Substitutions in a minibinder against gamma-glutamylcyclotransferase

The target is a bacterial gamma-glutamylcyclotransferase.

Target sequence: MLYFAYGSNLNHFQMKKRCSGCKYIKKHYLKGYKLCFSHKTNQTIFGHANIVKDKSSKVNGALWNITKKDEKELDWYEGVDYDYYQKEYFKLNGKKVLFYIQNVYYLKKPNSTYLHTIIDGYKDCLLDINKLKKIISKYNINYKIKW

Starting binder: MKNLEKLKEKIKENKKLTKNFDFRVVEKGDDDARIILSPKSSKASKPFSLLVNLTDLEDNPEVVDLALETIKFMAEKKLKELS

A model of the two together, with the target as the first chain:
């Protein structure tokens, strides 16, 4: 089945470790969404990658082929059973593509380890790092970022 | 002592958390742990959880207290929903 990643699962080392049956397909963008960093609660300092509806924007990401076992692993990491992320689908050439979003969210900056995992994922997938830089510039980051 | 164990101890010491929730921790190798809190008062009520990166937790001791405060906030929110 097809899976669209836009956060830390762009990182090929992490994705292969989480999802032993996964196969990278290509970079891809999703129209009608904007990338942010958020958490389900307003009390945390650090957030995770999320996308929110925005008709004039697009999100850079990647397509993976995953097994049913891989989907179960992703559901665990994304906290689906605990309403941290929710599963959504879009169609690509008549096929369903899974992605994860937070429907209830508060904007929160990512921590250093998480952000650097995403930065390496952008490099792994040959995504435009300047798009990530522009998004991150909107947060008050107080640690050094190694682009 | 590992910072995950410090976090577990702080949860066990919190009377409001232990009175109202059962908690457990599921680790995925040396990479991540999920801390899961299930309400004692309702079997049908959905648990809540927090995922922590174990390297981040060990490298940044302040993350122990941040995780505890997040768990406490989520617990208060869950109890409010159940009342």
């Amino acid at each position: 089945m097809l899976y669209f990643a836009y956060g830390s699962n762009l990182n090929h080392f992490q994705m292969k470790k989480r999802c032993s049956g996964c196969k990278y397909i290509k970079k891809h963008y999703l129209k009608g969404y904007k990338l942010c960093f958020s958490h389900k609660t307003n009390q945390t300092i650090f957030g995770h990658a999320n996308i929110v509806k925005d008709k004039s924007s697009k999100v850079n990401g990647a397509l993976w082929n995953i097994t049913k076992k891989d989907e179960k692993e992703l559901d665990w990491y994304e906290g689906v059973d605990y309403d941290y992320y929710q599963k959504e689908y879009f169609k690509l050439n008549g096929k369903k593509v899974l992605f994860y979003i937070q429907n209830v969210y508060y904007l929160k900056k990512p921590n250093s380890t998480y952000l650097h995992t995403i930065i390496d994922g952008y490099k792994d997938c040959l995504l435009d790092i300047n798009k990530l830089k522009k998004i991150i510039s909107k947060y008050n980051i107080n640690y050094k970022i190694k682009w | 002592m590992k910072n995950l164990e410090k976090l577990k101890e702080k949860i066990k010491e919190n009377k409001k958390l232990t009175k109202n929730f059962d908690f457990r921790v599921v680790e995925k190798g040396d990479d991540d742990a999920r801390i899961i809190l299930s309400p004692k008062s309702s079997k049908a009520s959905k648990p809540f959880s927090l995922l922590v990166n174990l390297t981040d937790l060990e490298d940044n001791p302040e993350v122990v207290d941040l995780a505890l405060e997040t768990i406490k906030f989520m617990a208060e929110k869950k109890l409010k929903e159940l009342s």

All the structures and binding effects here come from computation, not measurement.

The first variant is K46L, and its predicted affinity is lower than that of the starting binder. K46 sits in a binder loop, where it lies against target D83 and forms a salt bridge with it. Leucine has no charge to offer the aspartate and makes no lasting contact with the target, so the missing ion pair is the likely cost.

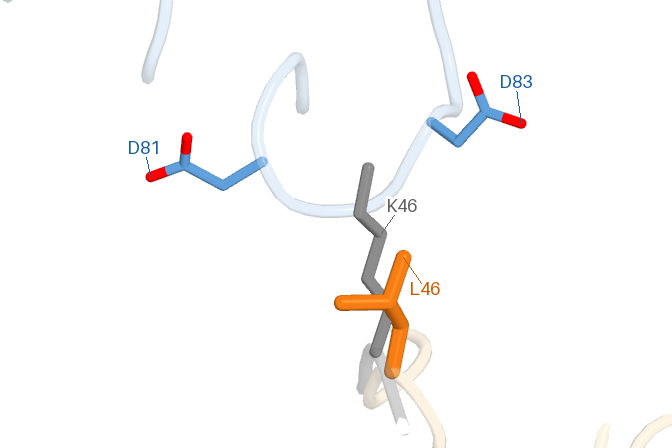
K46L beside target D81 and D83, with the old side chain in gray, the new one in orange and target residues in blue. The close-ups each come from a single predicted structure, whose polar contacts are dashed; a bond that most other predictions lack is treated as absent in the text.

With V26W/S49V/T70H, computed binding goes down sharply. In the starting binder, V26 on strand 1 rests on target W76, S49 on strand 3 meets target Y82, and T70 on helix 4 meets target T44. All three replacements are bulkier, so crowding is plausible, but the model finds no reliable bound arrangement and no single substitution can be blamed.

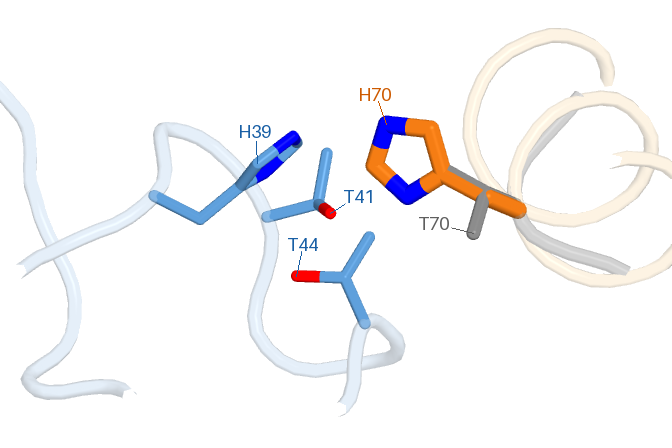
T70H laid onto the earlier design's pose, with target H39, T41 and T44.

N20V/T70V/F73K scores below the starting binder in the prediction. Position 20, on helix 2, stays out of the interface. On helix 4, V70 only grazes target T44, and K73 keeps the phenylalanine's contact with target Q43 but not with T41. Binder D31 also stops packing against target K17, and binder D56 loses a hydrogen bond to target N111. The cost may be spread over these losses.

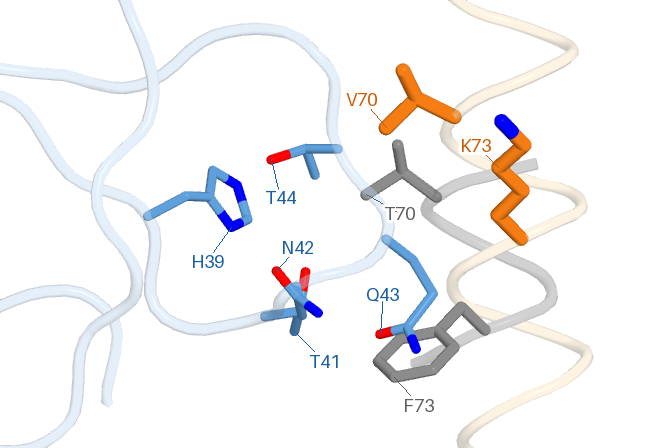
F73K and T70V near target H39, T41, Q43 and T44.

L66G is predicted to bind more weakly. The leucine extends from helix 4 onto target I45, and glycine has no side chain to maintain that contact. Glycine also tends to loosen a helix, which may add to the penalty.

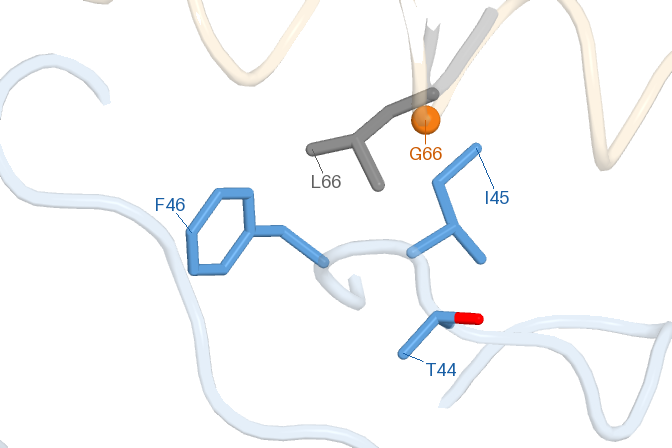
L66G with target T44, I45 and F46.

K28I makes the binder far less likely to bind, by the model. K28, on strand 1, does two jobs: its charged tip pairs with target E73 while its long carbon chain lies against target W76 and Y77. Isoleucine is shorter, branched and neutral, so it cannot form the salt bridge. That may be why the model can no longer place the binder with confidence.

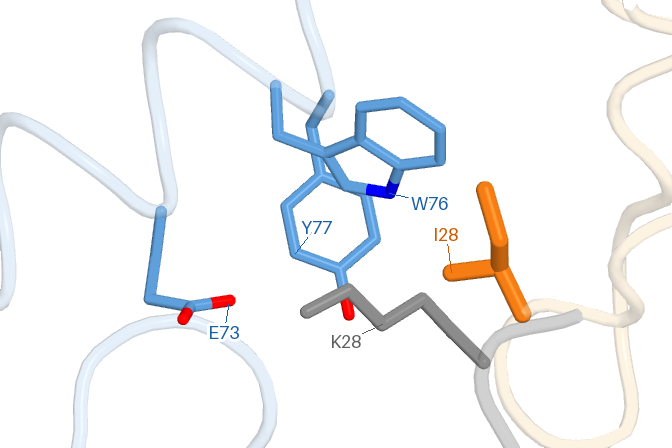
K28I with target E73, W76 and Y77.

Predicted affinity is lower for D31E/L66Q/F73E. On strand 2, E31 preserves the salt bridge to target K17, and on helix 4, Q66 still reaches target I45. The binder's new E73 touches target Q43 but gives up T41. With so much retained, the contacts offer no clear explanation.

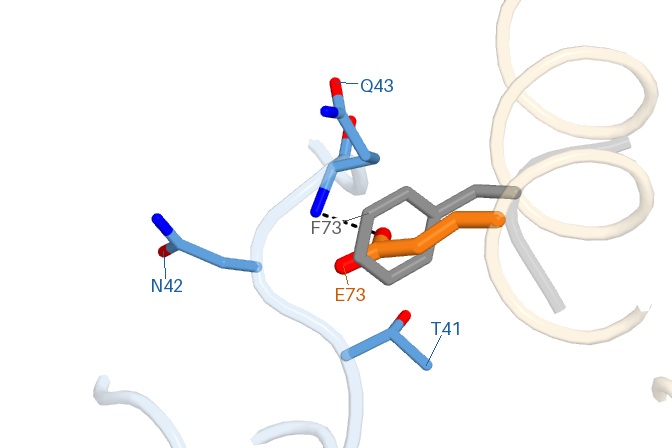
F73E beside target T41, N42 and Q43.

For R34H/L51E/M74F, computed binding falls a long way. R34, on strand 2, hydrogen bonds to the backbone of target W76 and Y77 and lies against W76 and Y82. Histidine probably lacks the reach to do the same. L51E puts a charge on strand 3 where leucine covered target W76, and M74F puts a rigid ring on helix 4 where flexible methionine met target T41. Any of these could matter, and no dependable complex emerges to tell them apart.

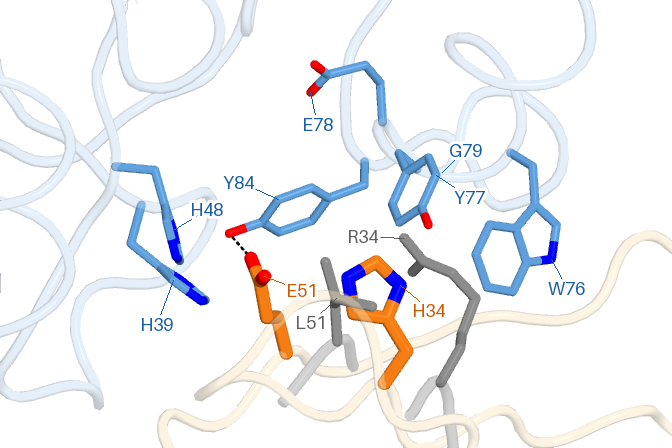
R34H and L51E among target residues including W76, Y77, E78 and G79.

K77E is predicted to bind more tightly, and it becomes the working design. The lysine on helix 4 only brushed target K40, and the glutamate makes no steady contact. Binder D31 even loses its packing against target K17, though their salt bridge survives. The contacts do not explain the gain, but replacing a positive charge near a target lysine with a negative one could relieve repulsion.

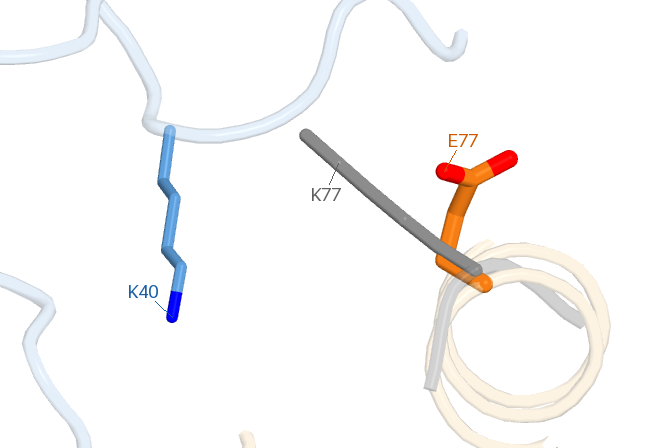
K77E near target K40.

With D31S/L66E/F73G, predicted affinity is higher than the working design's, and all three substitutions are carried forward. S31 gives up the salt bridge to target K17. Where L66 by now touches target T44, I45 and F46, E66 touches only F46, and G73 hardly meets target T41 and Q43. Binder K28 comes off target Y77, and binder D56 loses its hydrogen bond to target N111.

Against those losses, binder M74 gains contact with target H39 and binder E77 with target T41. Perhaps removing the phenylalanine ring lets helix 4 settle differently, though no substitution is tested alone. Evidently the design can do without both that ring and the bridge to target K17.

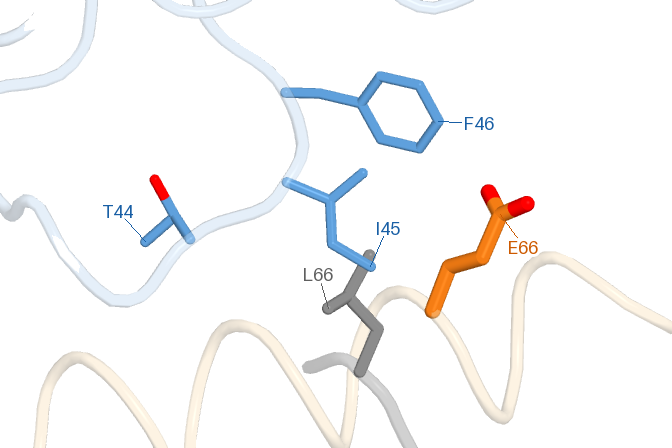
L66E with target T44, I45 and F46.

V26P scores far below the working design in predicted binding. Valine and proline both make only glancing contact with target W76, and binder D32 actually gains contact with that ring, so the interface gives little clue. The likelier cause lies within the binder: proline has no backbone NH for hydrogen bonding and fits poorly in a strand, so it may distort the stretch carrying K28.

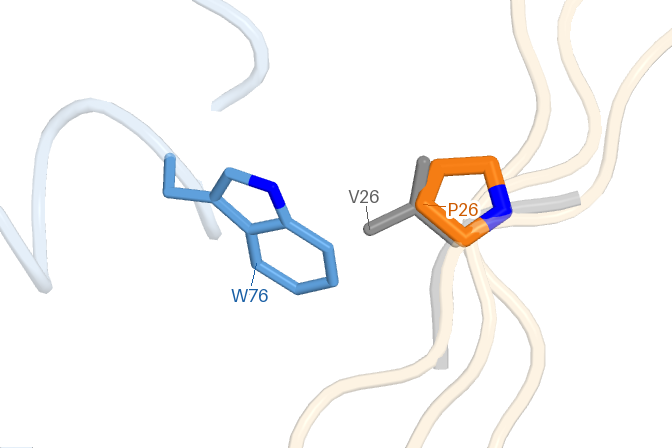
V26P next to target W76.

By the model, D30T/R34I/E76D is much less likely to bind. Binder D30, in a loop, was only just touching target K17, and binder E76, on helix 4, lay against target Q43. R34I removes the group that hydrogen bonds to the backbone of target W76 and Y77. As with the earlier variant lacking this arginine, the binder's placement is uncertain. That makes R34 the leading suspect, although other substitutions accompany it both times.

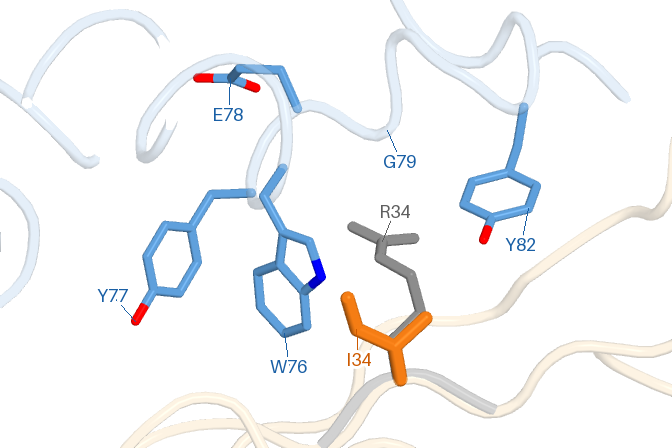
R34I laid onto the earlier design's pose, with target residues including W76, Y77 and Y82.

K28Y/D56N/E69K brings a large drop in computed binding. Y28 hydrogen bonds to target E73 and lies against W76 and Y77, but the salt bridge is gone. N56, on helix 3, keeps the aspartate's hydrogen bond to target T113, and K69, on helix 4, reaches target I45. Binder D32 gains a hydrogen bond to target Y77, while binder M74 leaves target T41. Given the K28I result, a reasonable inference is that a neutral hydrogen bond cannot stand in for the lysine's charge.

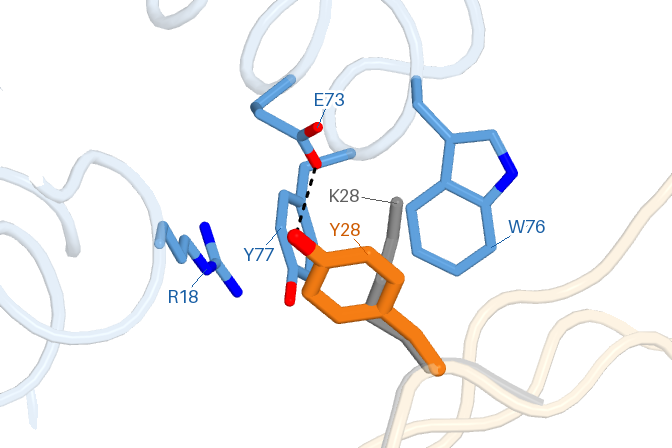
K28Y with target R18, E73, W76 and Y77.

Predicted affinity is far lower with K28E/D56S/N60A, and the model settles on no trustworthy complex. Binder D56 was hydrogen bonded to target T113, and N60, in a loop, skimmed the same residue, so shortening them may contribute. K28E, however, would face target E73 with a like charge, and repulsion there fits both earlier replacements of this lysine.

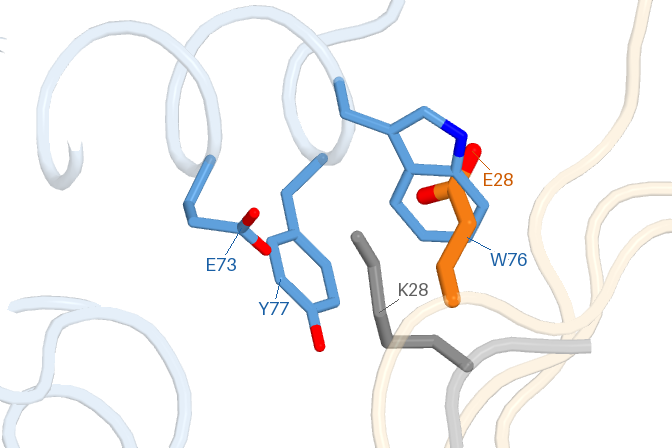
K28E laid onto the earlier design's pose, with target E73, W76 and Y77.

Computed binding goes up with V63L, which joins the working design. The valine on helix 4 had no steady contact, whereas the longer leucine just reaches target N111 and T113. Binder E66 now lies against target N111 and hydrogen bonds to it, and binder D32 gains a hydrogen bond to target Y77, while binder D56 loses its bond to target T113. The benefit may come more from this small resettling than from the leucine's own light contact.

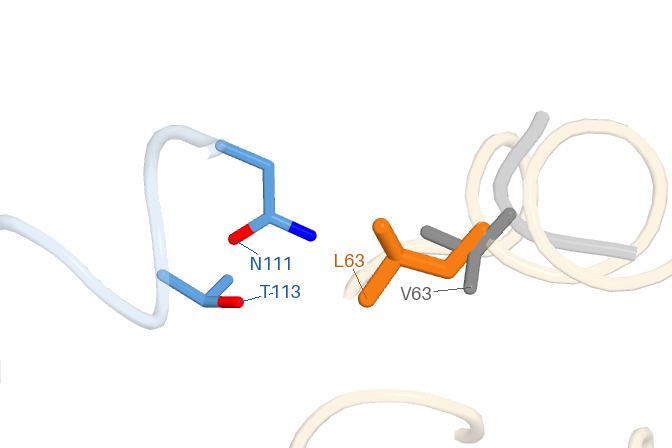
V63L near target N111 and T113.

N53G leaves predicted affinity about the same and is not kept. Neither residue at this strand 3 position holds a contact with the target, which probably explains the indifference.

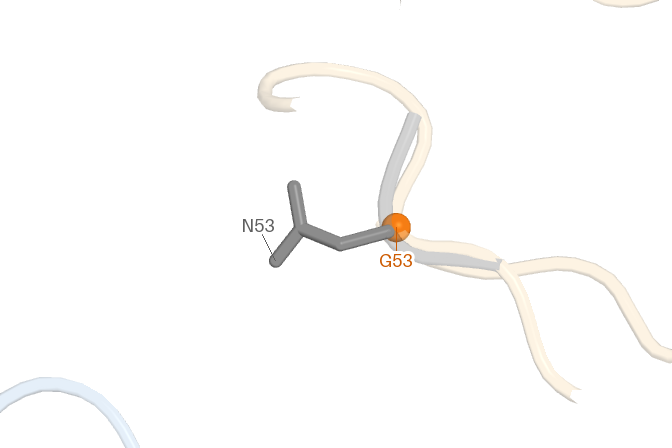
N53G, with no target residue close enough to be drawn.

E66L/T70S/G73K is predicted to bind much more weakly than the working design. Restoring leucine at binder position 66 removes the hydrogen bond to target N111 and leaves only faint contact with I45 and F46. S70 loses the threonine's light touch on target H39 and T44, while K73 reaches target Q43. Binder D56 regains its hydrogen bond to target T113, but binder D32 loses its bond to target Y77. Much of what appeared with V63L is thus undone, a plausible cause that cannot be pinned on one substitution.

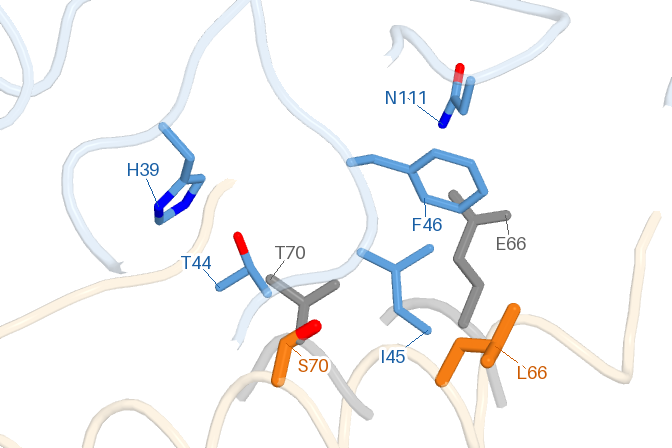
E66L and T70S with target H39, T44, I45, F46 and N111.

The best design overall carries D31S/V63L/L66E/F73G/K77E. Its predicted affinity is far higher than the starting binder's, and the model is confident about its interface.

Final binder: MKNLEKLKEKIKENKKLTKNFDFRVVEKGDSDARIILSPKSSKASKPFSLLVNLTDLEDNPELVDEALETIKGMAEEKLKELS

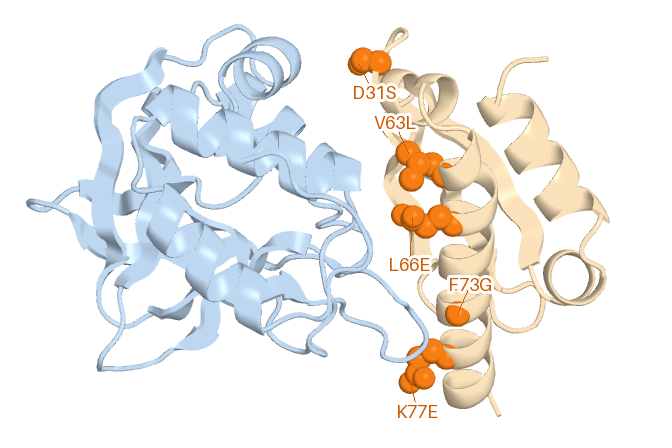
The whole final complex, with the target in pale blue, the binder in pale orange and side chains that differ from the start as orange spheres.

The predictions favor a binder whose strands cover the target's aromatic W76, Y77 and Y82, with positive charges placed around them. Lysine at binder position 28 pairs with target E73, and lysine at 46 with target D83, each supported by a single substitution. Arginine at 34 appears to be needed for its hydrogen bonds to the target backbone. Binder D32 and L51 meet target Y77, with the leucine also on W76, while binder I36, P47 and S49 surround target Y82.

Along helix 4, the predictions favor leucine at 63 and glutamate at 77, near target K40 and T41. With less certainty, they favor glutamate at 66 for target F46 and N111, methionine at 74 for target H39 and T41, and glycine at 73. They argue against removing or reversing the positive charges at 28, 34 and 46, putting proline in strand 1, or stripping the side chain from 66. Variants with a long charged residue at 73 or bulkier residues at 26, 49 and 70 also fare poorly in the model, though these are only tried in combination.